Mutations in an antibody Fv against a phosphotransferase IIB component

The target was the lichenan-specific phosphotransferase enzyme IIB component.

Target sequence: MNIMLVCNAGMSTGMLAKKMEKVSEGKCKVKAYGIAEYMDHLENINIILVGPQIRFEYEDIKNTAVNIPVLNIDPMKYGSMDAESILKTVYDELGGGNDE

Starting Fv, with VH and VL each numbered sequentially: VH: EVQLVQSGAEVKKPGASVKVSCKASGYTVALYWTHWVRQAPGQGLEWIGYIHAILDSITYRRKFQGRVTMTADTSTSTVYMELSSLRSEDTAVYYCAREPGSPQIGMLLYWGQGTLVTVSS VL: DVQVTQSPSSLSASVGDRVTITCRSSQSVLKLRGKYQLSWYLHKPGKAPQLLIYEASTRASGVPDRFSGSGSGTDFTLTISSLQPEDFATYYCQQVSKTSFTFGQGTKVEIK

This is the structural model for those sequences.
Amino acid sequence: MNIMLVCNAGMSTGMLAKKMEKVSEGKCKVKAYGIAEYMDHLENINIILVGPQIRFEYEDIKNTAVNIPVLNIDPMKYGSMDAESILKTVYDELGGGNDE
Amino acid sequence: EVQLVQSGAEVKKPGASVKVSCKASGYTVALYWTHWVRQAPGQGLEWIGYIHAILDSITYRRKFQGRVTMTADTSTSTVYMELSSLRSEDTAVYYCAREPGSPQIGMLLYWGQGTLVTVSS
Amino acid sequence: DVQVTQSPSSLSASVGDRVTITCRSSQSVLKLRGKYQLSWYLHKPGKAPQLLIYEASTRASGVPDRFSGSGSGTDFTLTISSLQPEDFATYYCQQVSKTSFTFGQGTKVEIK
Repeated sequence: MNIMLVCNAGMSTGMLAKKMEKVSEGKCKVKAYGIAEYMDHLENINIILVGPQIRFEYEDIKNTAVNIPVLNIDPMKYGSMDAESILKTVYDELGGGNDE
Repeated sequence: EVQLVQSGAEVKKPGASVKVSCKASGYTVALYWTHWVRQAPGQGLEWIGYIHAILDSITYRRKFQGRVTMTADTSTSTVYMELSSLRSEDTAVYYCAREPGSPQIGMLLYWGQGTLVTVSS
Repeated sequence: DVQVTQSPSSLSASVGDRVTITCRSSQSVLKLRGKYQLSWYLHKPGKAPQLLIYEASTRASGVPDRFSGSGSGTDFTLTISSLQPEDFATYYCQQVSKTSFTFGQGTKVEIK
């Protein structure tokens, strides 16, 4: 599963992406891109997560990334780097919360 | 219970600054978006800006850019709005208001009681 | 800045009347998972504003079902199906866009 984070960029976002990959136990690939560059990386993306600092970019990202689910990341989960809860939100959006 | 309690009324002269406080109880203030909204006499509600302390996310309406500063003190659970270079048209009741959290954006569910700021010569 | 216009600016009504207030935004209101991020507030002198409707059509907790919201895109409506004495107030819509949060100028509902 390929997850894209769209954000203001920075080291904390890259750390969140790596933490999410680790918590997924290799089931997900997670990469972070800035608002100016994400459009060039949409191939084979299953879901886009929008950083809370750019939460207002949601509609533009949704319209650009046709047929890709887009979610805003909960500010509390982002601020605490709660990769497990963020991944649960992804699984709930894509598969209705199926346990595997 | 969520509550927002604001500082008392202020009277200021033109050119001065005012700093209004908004003390939060029943929740951790740094975890939520707090907005400031004002109403001048005979006028409608006017959005000023917002702050989220943990995200260090602060946005001011363009009209107020350069005159407004929003800060938070998590140790006292208090958000502040400071407005400088005051003019008579800044006379208003100032409200703080909080979003409920994710996923809604800009939905102002909890409000302070308001702080009257009067700017007069 | 996004501009928001309410219509009418004021109206006079009697208890039991049906009241309709419209809200027009100069650009499309933000959508999140199919829900327009548009809210309606009631405001009485000397009191804080009170949230009535969010996501265009969802009533806030404790708000009577005589209040309903509808609309999409740039055009939204608040309806009060049977006006009660406590409903005489000023009503504001509030839009969310990429760049701003904007209130309408308000609609004052007065006793006839």

Every structure and binding effect described here was predicted by computation, not measured.

Round 1 changed VH Trp33 to Gly and VH Tyr50 to Val. The two rings had rested against target Arg55 and Phe56, respectively. Set against the starting design, the variant came out far behind in predicted affinity. It could not be placed reliably on the target, probably because so much aromatic surface was gone. The starting design remained the current lead.

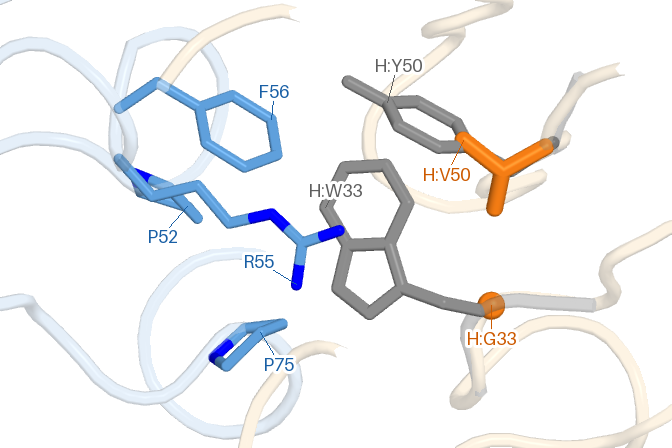
VH Trp33 to Gly and Tyr50 to Val, overlaid on the earlier pose near target Arg55 and Phe56, with old side chains gray, new ones orange and target residues blue. Only one of the repeated predictions is pictured each time, with dashes for its possible hydrogen bonds; some don't hold up in repeat predictions, and the text doesn't count them.

Round 2 changed VL Ser97 to Thr and VL Phe101 to Arg. The serine had grazed target Phe56, and the phenylalanine had packed against it. Predicted affinity turned out far lower, and no dependable binding mode emerged. A charge in place of a ring beside Phe56 was the likelier cause, though the mutations were not separated.

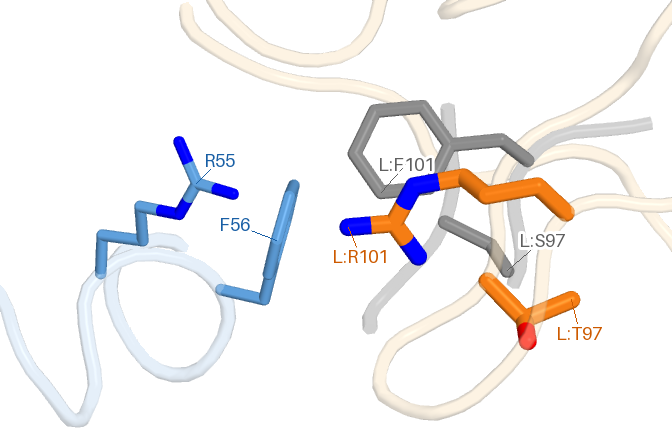
VL Phe101 to Arg and Ser97 to Thr, with target Arg55 and Phe56.

Round 3 changed VH Gly106, which had no steady target contact, to Val. Computed affinity improved greatly, and the variant became the current lead. The valine packed against target Phe56. Nearby, VH Ile105 left target Arg55 and Phe56, while VH Pro103 settled onto target Asn72, Asp74 and Pro75. The branched side chain probably both covered the ring and favored a different shape of CDR-H3.

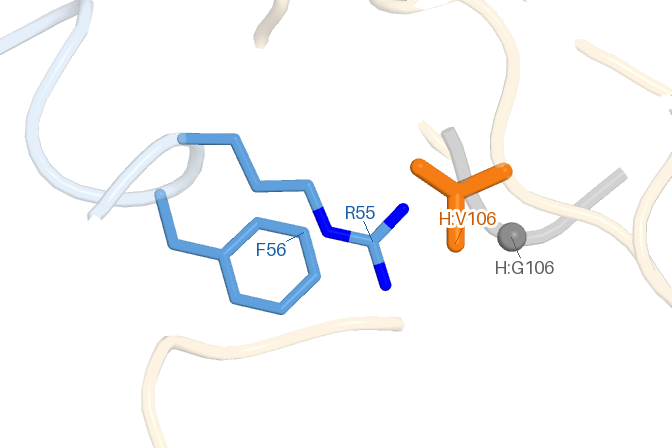
VH Gly106 to Val, with target Arg55 and Phe56.

Round 4 changed VH Tyr50 to Thr and VL Arg33 to Ile. The tyrosine had touched target Phe56; the arginine had lain against target Tyr58 and Leu71 and formed a salt bridge with Glu93. What followed was weaker predicted binding. The threonine made no stable contact, and the isoleucine kept only Tyr58. VH His52 replaced VH Leu55 against target Pro75. Losing either the ring or the charge pair could have explained the decline.

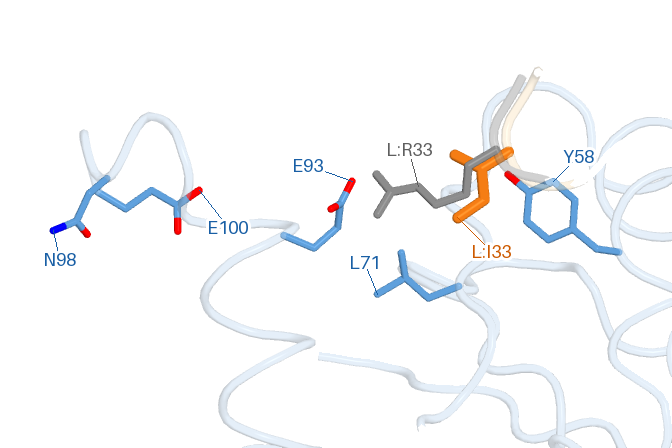
VL Arg33 to Ile, with target Tyr58, Leu71 and Glu93.

Round 5 changed VH Trp33, which lay against target Pro52, Arg55 and Pro75, to Asp. Modelled engagement was greatly reduced relative to the current lead, with no trustworthy pose. This single mutation showed that the position mattered in its own right. A small carboxylate presumably could not replace a broad indole against two prolines, even with an arginine nearby.

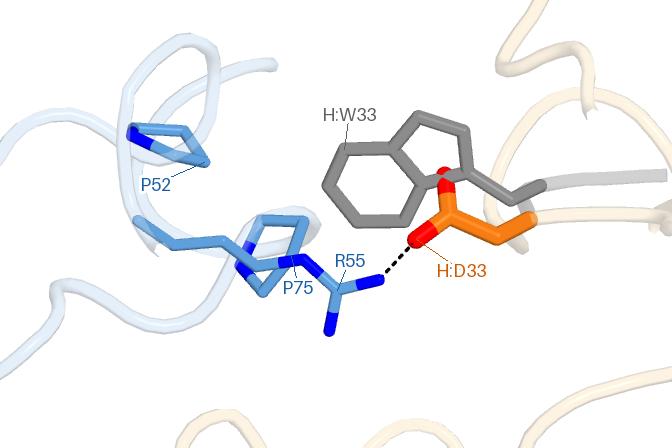
VH Trp33 to Asp, with target Pro52, Arg55 and Pro75.

Round 6 changed VH Leu55 to Ile and VH Ser57 to Gln. The leucine had contacted target Pro52, Pro75 and Tyr78, while the serine had no regular partner. The Fv ended up binding better in the prediction and became the current lead. The isoleucine touched target Pro52, Gln53 and Pro75, and its backbone hydrogen-bonded to Gln53. The new glutamine also lay against Gln53 and bonded to that residue's backbone. VH His52 gained target Pro75, and VL Arg33 lost target Leu71. Securing Gln53 probably helped, but neither mutation could be credited alone.

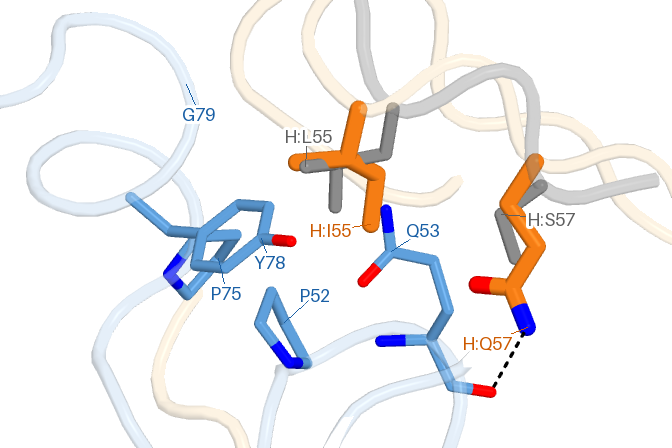
VH Leu55 to Ile and Ser57 to Gln, with target Pro52, Gln53, Pro75 and Tyr78.

Round 7 changed VH Ile54, which sat against target Gly79, to Leu. Predicted affinity came out about even with the current lead, and the mutation was not kept. The leucine held Gly79 and added target Met76, while VH Tyr50 met target Phe56 and VL Lys31 met target Glu59. These extra contacts brought no evident benefit.

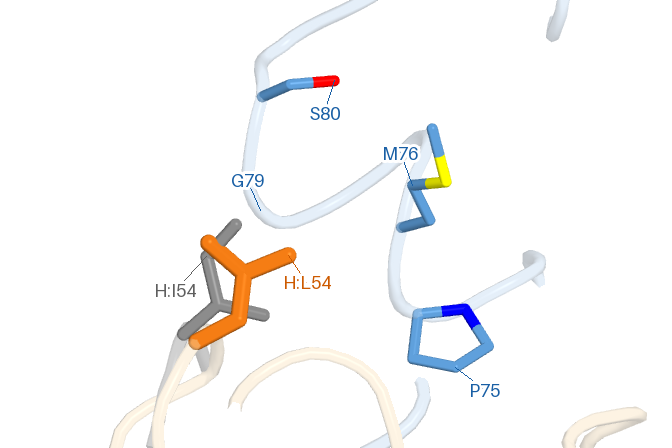
VH Ile54 to Leu, with target Met76 and Gly79.

Round 8 changed VH Ile55 to Met and VH Gln104 to Tyr. The isoleucine had touched target Pro52, Gln53 and Pro75, and the glutamine had only brushed Asn72. Computed affinity turned out essentially unchanged, so the current lead stood. The tyrosine packed against target Tyr58 and Asn72, and both it and the VH Pro103 backbone hydrogen-bonded to Asn72. The methionine reached target Tyr78 but lost the backbone bond to Gln53, and both it and VH His52 let go of Pro75. Gains in one loop may have offset losses in the other.

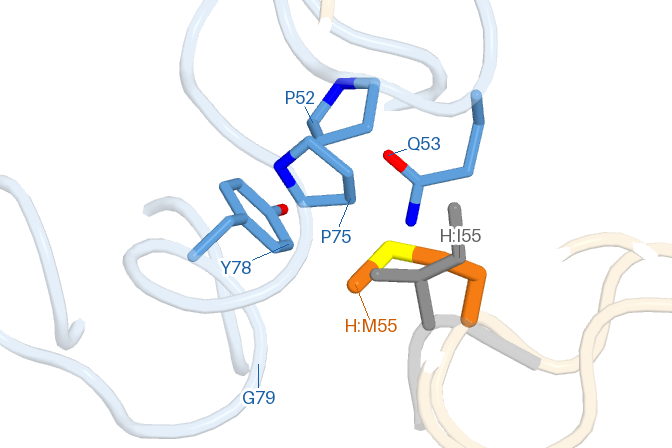
VH Ile55 to Met, with target Pro52, Gln53, Pro75 and Tyr78.

Round 9 changed VH Leu31 to Ser and VH Tyr50 to Ile. The leucine had leaned on target Met76, and the tyrosine had skimmed Arg55 and Phe56. Predicted affinity worsened. The serine still touched Met76, now joined by VH Ile54, and the new isoleucine grazed only Arg55. Such small contact changes did not clearly explain the loss.

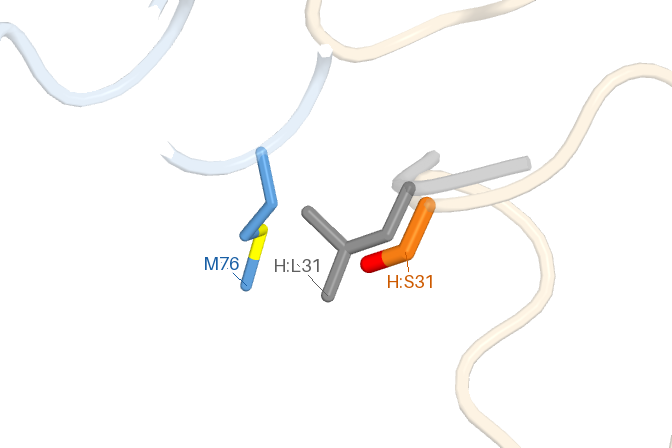
VH Leu31 to Ser, with target Met76.

Round 10 changed VH Leu31, on target Met76, to Asn and VH Gln104, at the edge of target Asn72, to Tyr. What followed was stronger predicted binding, and the variant became the current lead. The asparagine kept Met76. The tyrosine lay against target Tyr58 and Asn72 and hydrogen-bonded to the Asn72 backbone, while VH Pro103 gained a backbone bond to Asn72 and contact with target Ile73. A ring bearing a hydroxyl plausibly suited this partly aromatic, partly polar patch, this time with VH Ile55 intact, although the asparagine may also have contributed.

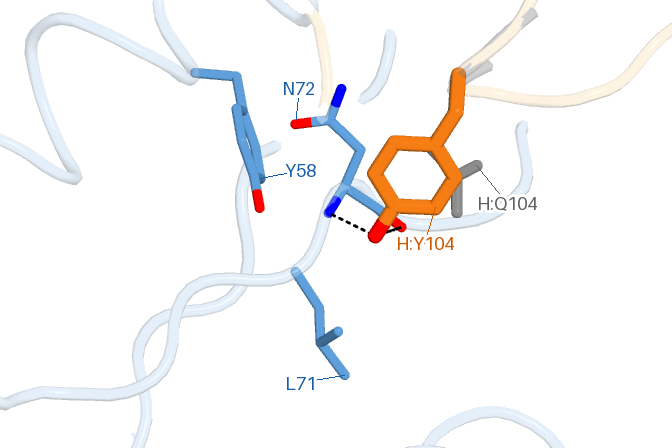
VH Gln104 to Tyr, with target Tyr58, Leu71 and Asn72.

Round 11 changed VL Leu30, a neighbor of target Phe56, to Met. Modelled engagement was comparable to that of the current lead, which was retained. The methionine covered the same ring, suggesting that either nonpolar side chain could serve.

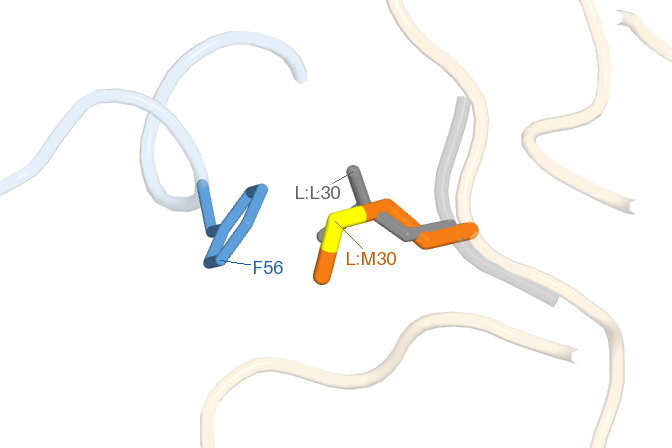
VL Leu30 to Met, with target Phe56.

Round 12 changed VH Glu99 to Lys and VL Leu30 to Tyr. The glutamate had formed a salt bridge with target Arg55, and the leucine had touched Phe56. The Fv ended up binding far worse in the prediction, and its placement was uncertain. Lysine probably repelled Arg55, and the bulky tyrosine may also have crowded Phe56.

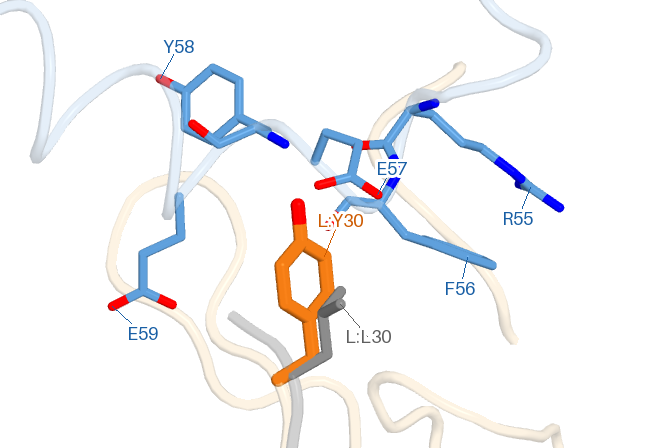
VL Leu30 to Tyr, overlaid on the earlier pose near target Arg55, Phe56 and Tyr58.

Round 13 changed VL Val96 to Thr and VL Ser97 to Asn. The valine had packed against target Phe56, which the serine scarcely reached. Predicted affinity came out roughly level, and neither mutation was kept. Both new residues met Phe56 much as before, though VH Pro103 lost target Pro75. Threonine probably sufficed because it resembles valine in shape.

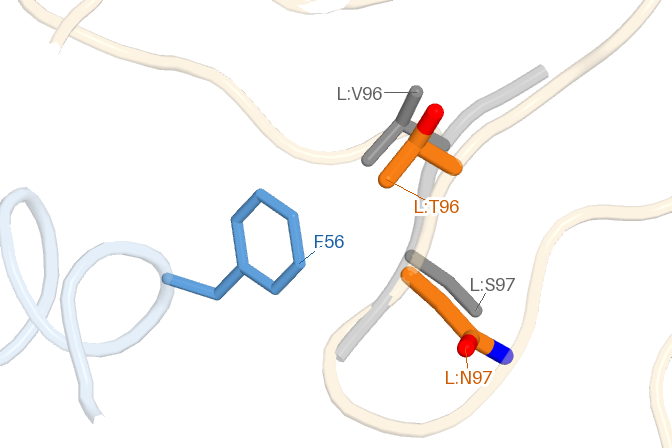
VL Val96 to Thr and Ser97 to Asn, with target Phe56.

Round 14 changed VH Glu99, the partner of target Arg55, to Gln and VL Ser97, at the fringe of target Phe56, to Tyr. Computed affinity turned out far lower. The glutamine hardly reached Arg55, and the tyrosine found no lasting contact. VH Trp33, VH Pro103 and VL Lys98 lost packing against target Pro52, Ile73 and Glu57, respectively. Together with round 12, this pointed to a need for the negative charge, though neither round isolated it.

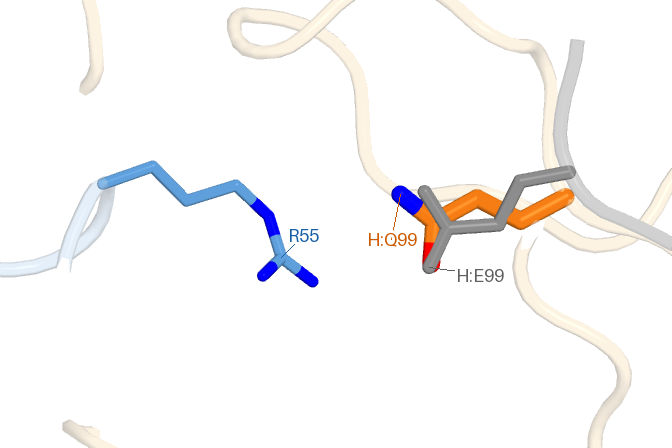
VH Glu99 to Gln, with target Arg55.

Round 15 changed VL Lys31, which lay against target Glu59, to His. Predicted affinity was about maintained, and the current lead stayed. The histidine only brushed Glu59, so that contact probably contributed little.

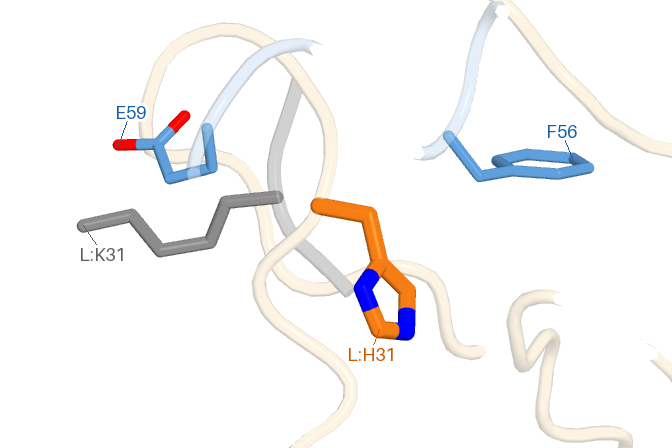
VL Lys31 to His, with target Phe56 and Glu59.

Round 16 changed VH Tyr104 to Asn and VH Val106 to Pro. The tyrosine had engaged target Tyr58 and Asn72, and the valine Phe56. What followed was impaired binding in the prediction. The proline kept Phe56, but the asparagine traded the tyrosine's contacts for a hydrogen bond to target Arg55, and VH Pro103 lost target Asn72 and Ile73. New contacts from VL Leu32 to Phe56 and VL Arg33 to Asn72 apparently did not make up for the loosened CDR-H3.

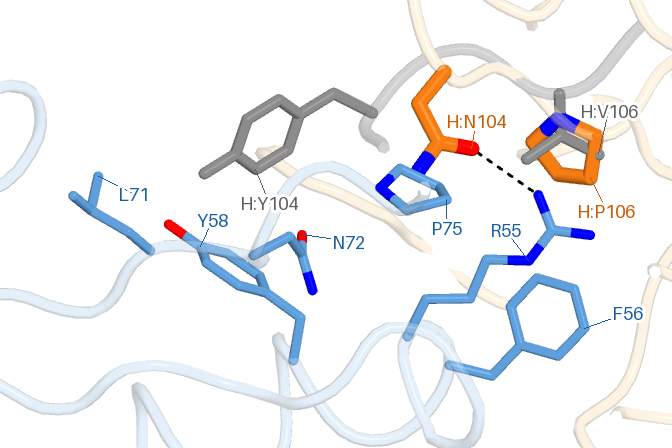
VH Tyr104 to Asn and Val106 to Pro, with target Arg55, Phe56, Tyr58 and Asn72.

Round 17 changed VH Tyr50 to Phe and VL Leu32 to Ser. The tyrosine had lightly touched target Arg55 and Phe56, and the leucine had rested on Tyr58. Modelled engagement was comparable to that of the current lead, and the pair was not adopted. The phenylalanine grazed Arg55 and the serine grazed Tyr58, suggesting that neither the lost hydroxyl nor the leucine was essential.

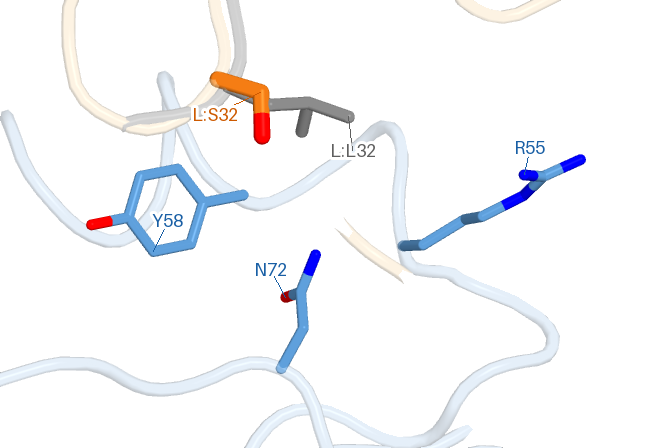
VL Leu32 to Ser, with target Arg55, Tyr58 and Asn72.

The best design overall was that of round 10, carrying VH Leu31 to Asn, Leu55 to Ile, Ser57 to Gln, Gln104 to Tyr and Gly106 to Val, with VL unchanged. It was predicted to bind far better than the start, with a confidently modelled interface.

Final sequence: VH: EVQLVQSGAEVKKPGASVKVSCKASGYTVANYWTHWVRQAPGQGLEWIGYIHAIIDQITYRRKFQGRVTMTADTSTSTVYMELSSLRSEDTAVYYCAREPGSPYIVMLLYWGQGTLVTVSS VL: DVQVTQSPSSLSASVGDRVTITCRSSQSVLKLRGKYQLSWYLHKPGKAPQLLIYEASTRASGVPDRFSGSGSGTDFTLTISSLQPEDFATYYCQQVSKTSFTFGQGTKVEIK

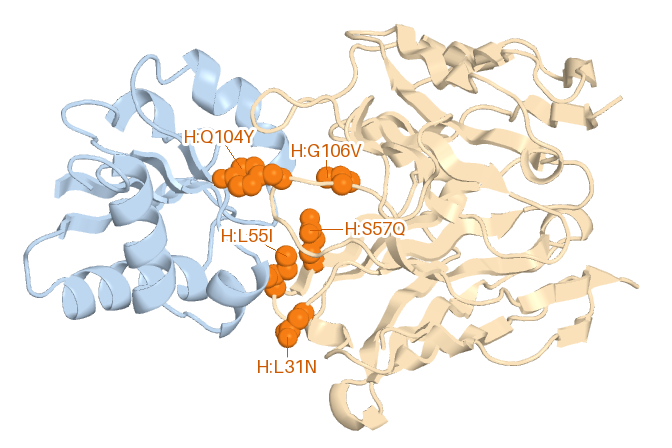
The whole final complex, with the target pale blue, the Fv pale orange and side chains that differ from the start as orange spheres.

The predictions favored a binder built around target Arg55 and Phe56. Arg55 was best met by an acid at VH 99 and a tryptophan at VH 33, which also covered target Pro52 and Pro75. Phe56 suited a largely nonpolar surround of VH Val106, VL Phe101, Leu or Met at VL 30, and Val or Thr at VL 96. Around this core, the favored designs held target Gln53 with VH Ile55 and Gln57, and target Tyr58 and Asn72 through Pro75 with VH Tyr104 and Pro103. VL Lys98 paired with target Glu57 and Asp60 but was never varied.

The predictions argued most directly against Asp at VH 33 and Gly at VH 106. On the evidence of paired mutations, they also disfavored neutralizing or reversing the charge at VH 99, placing Arg at VL 101, and removing the ring at VH 50 or VH 104. The substitutions tried at VH 54, VL 31 and VL 32 were tolerated without predicted gain.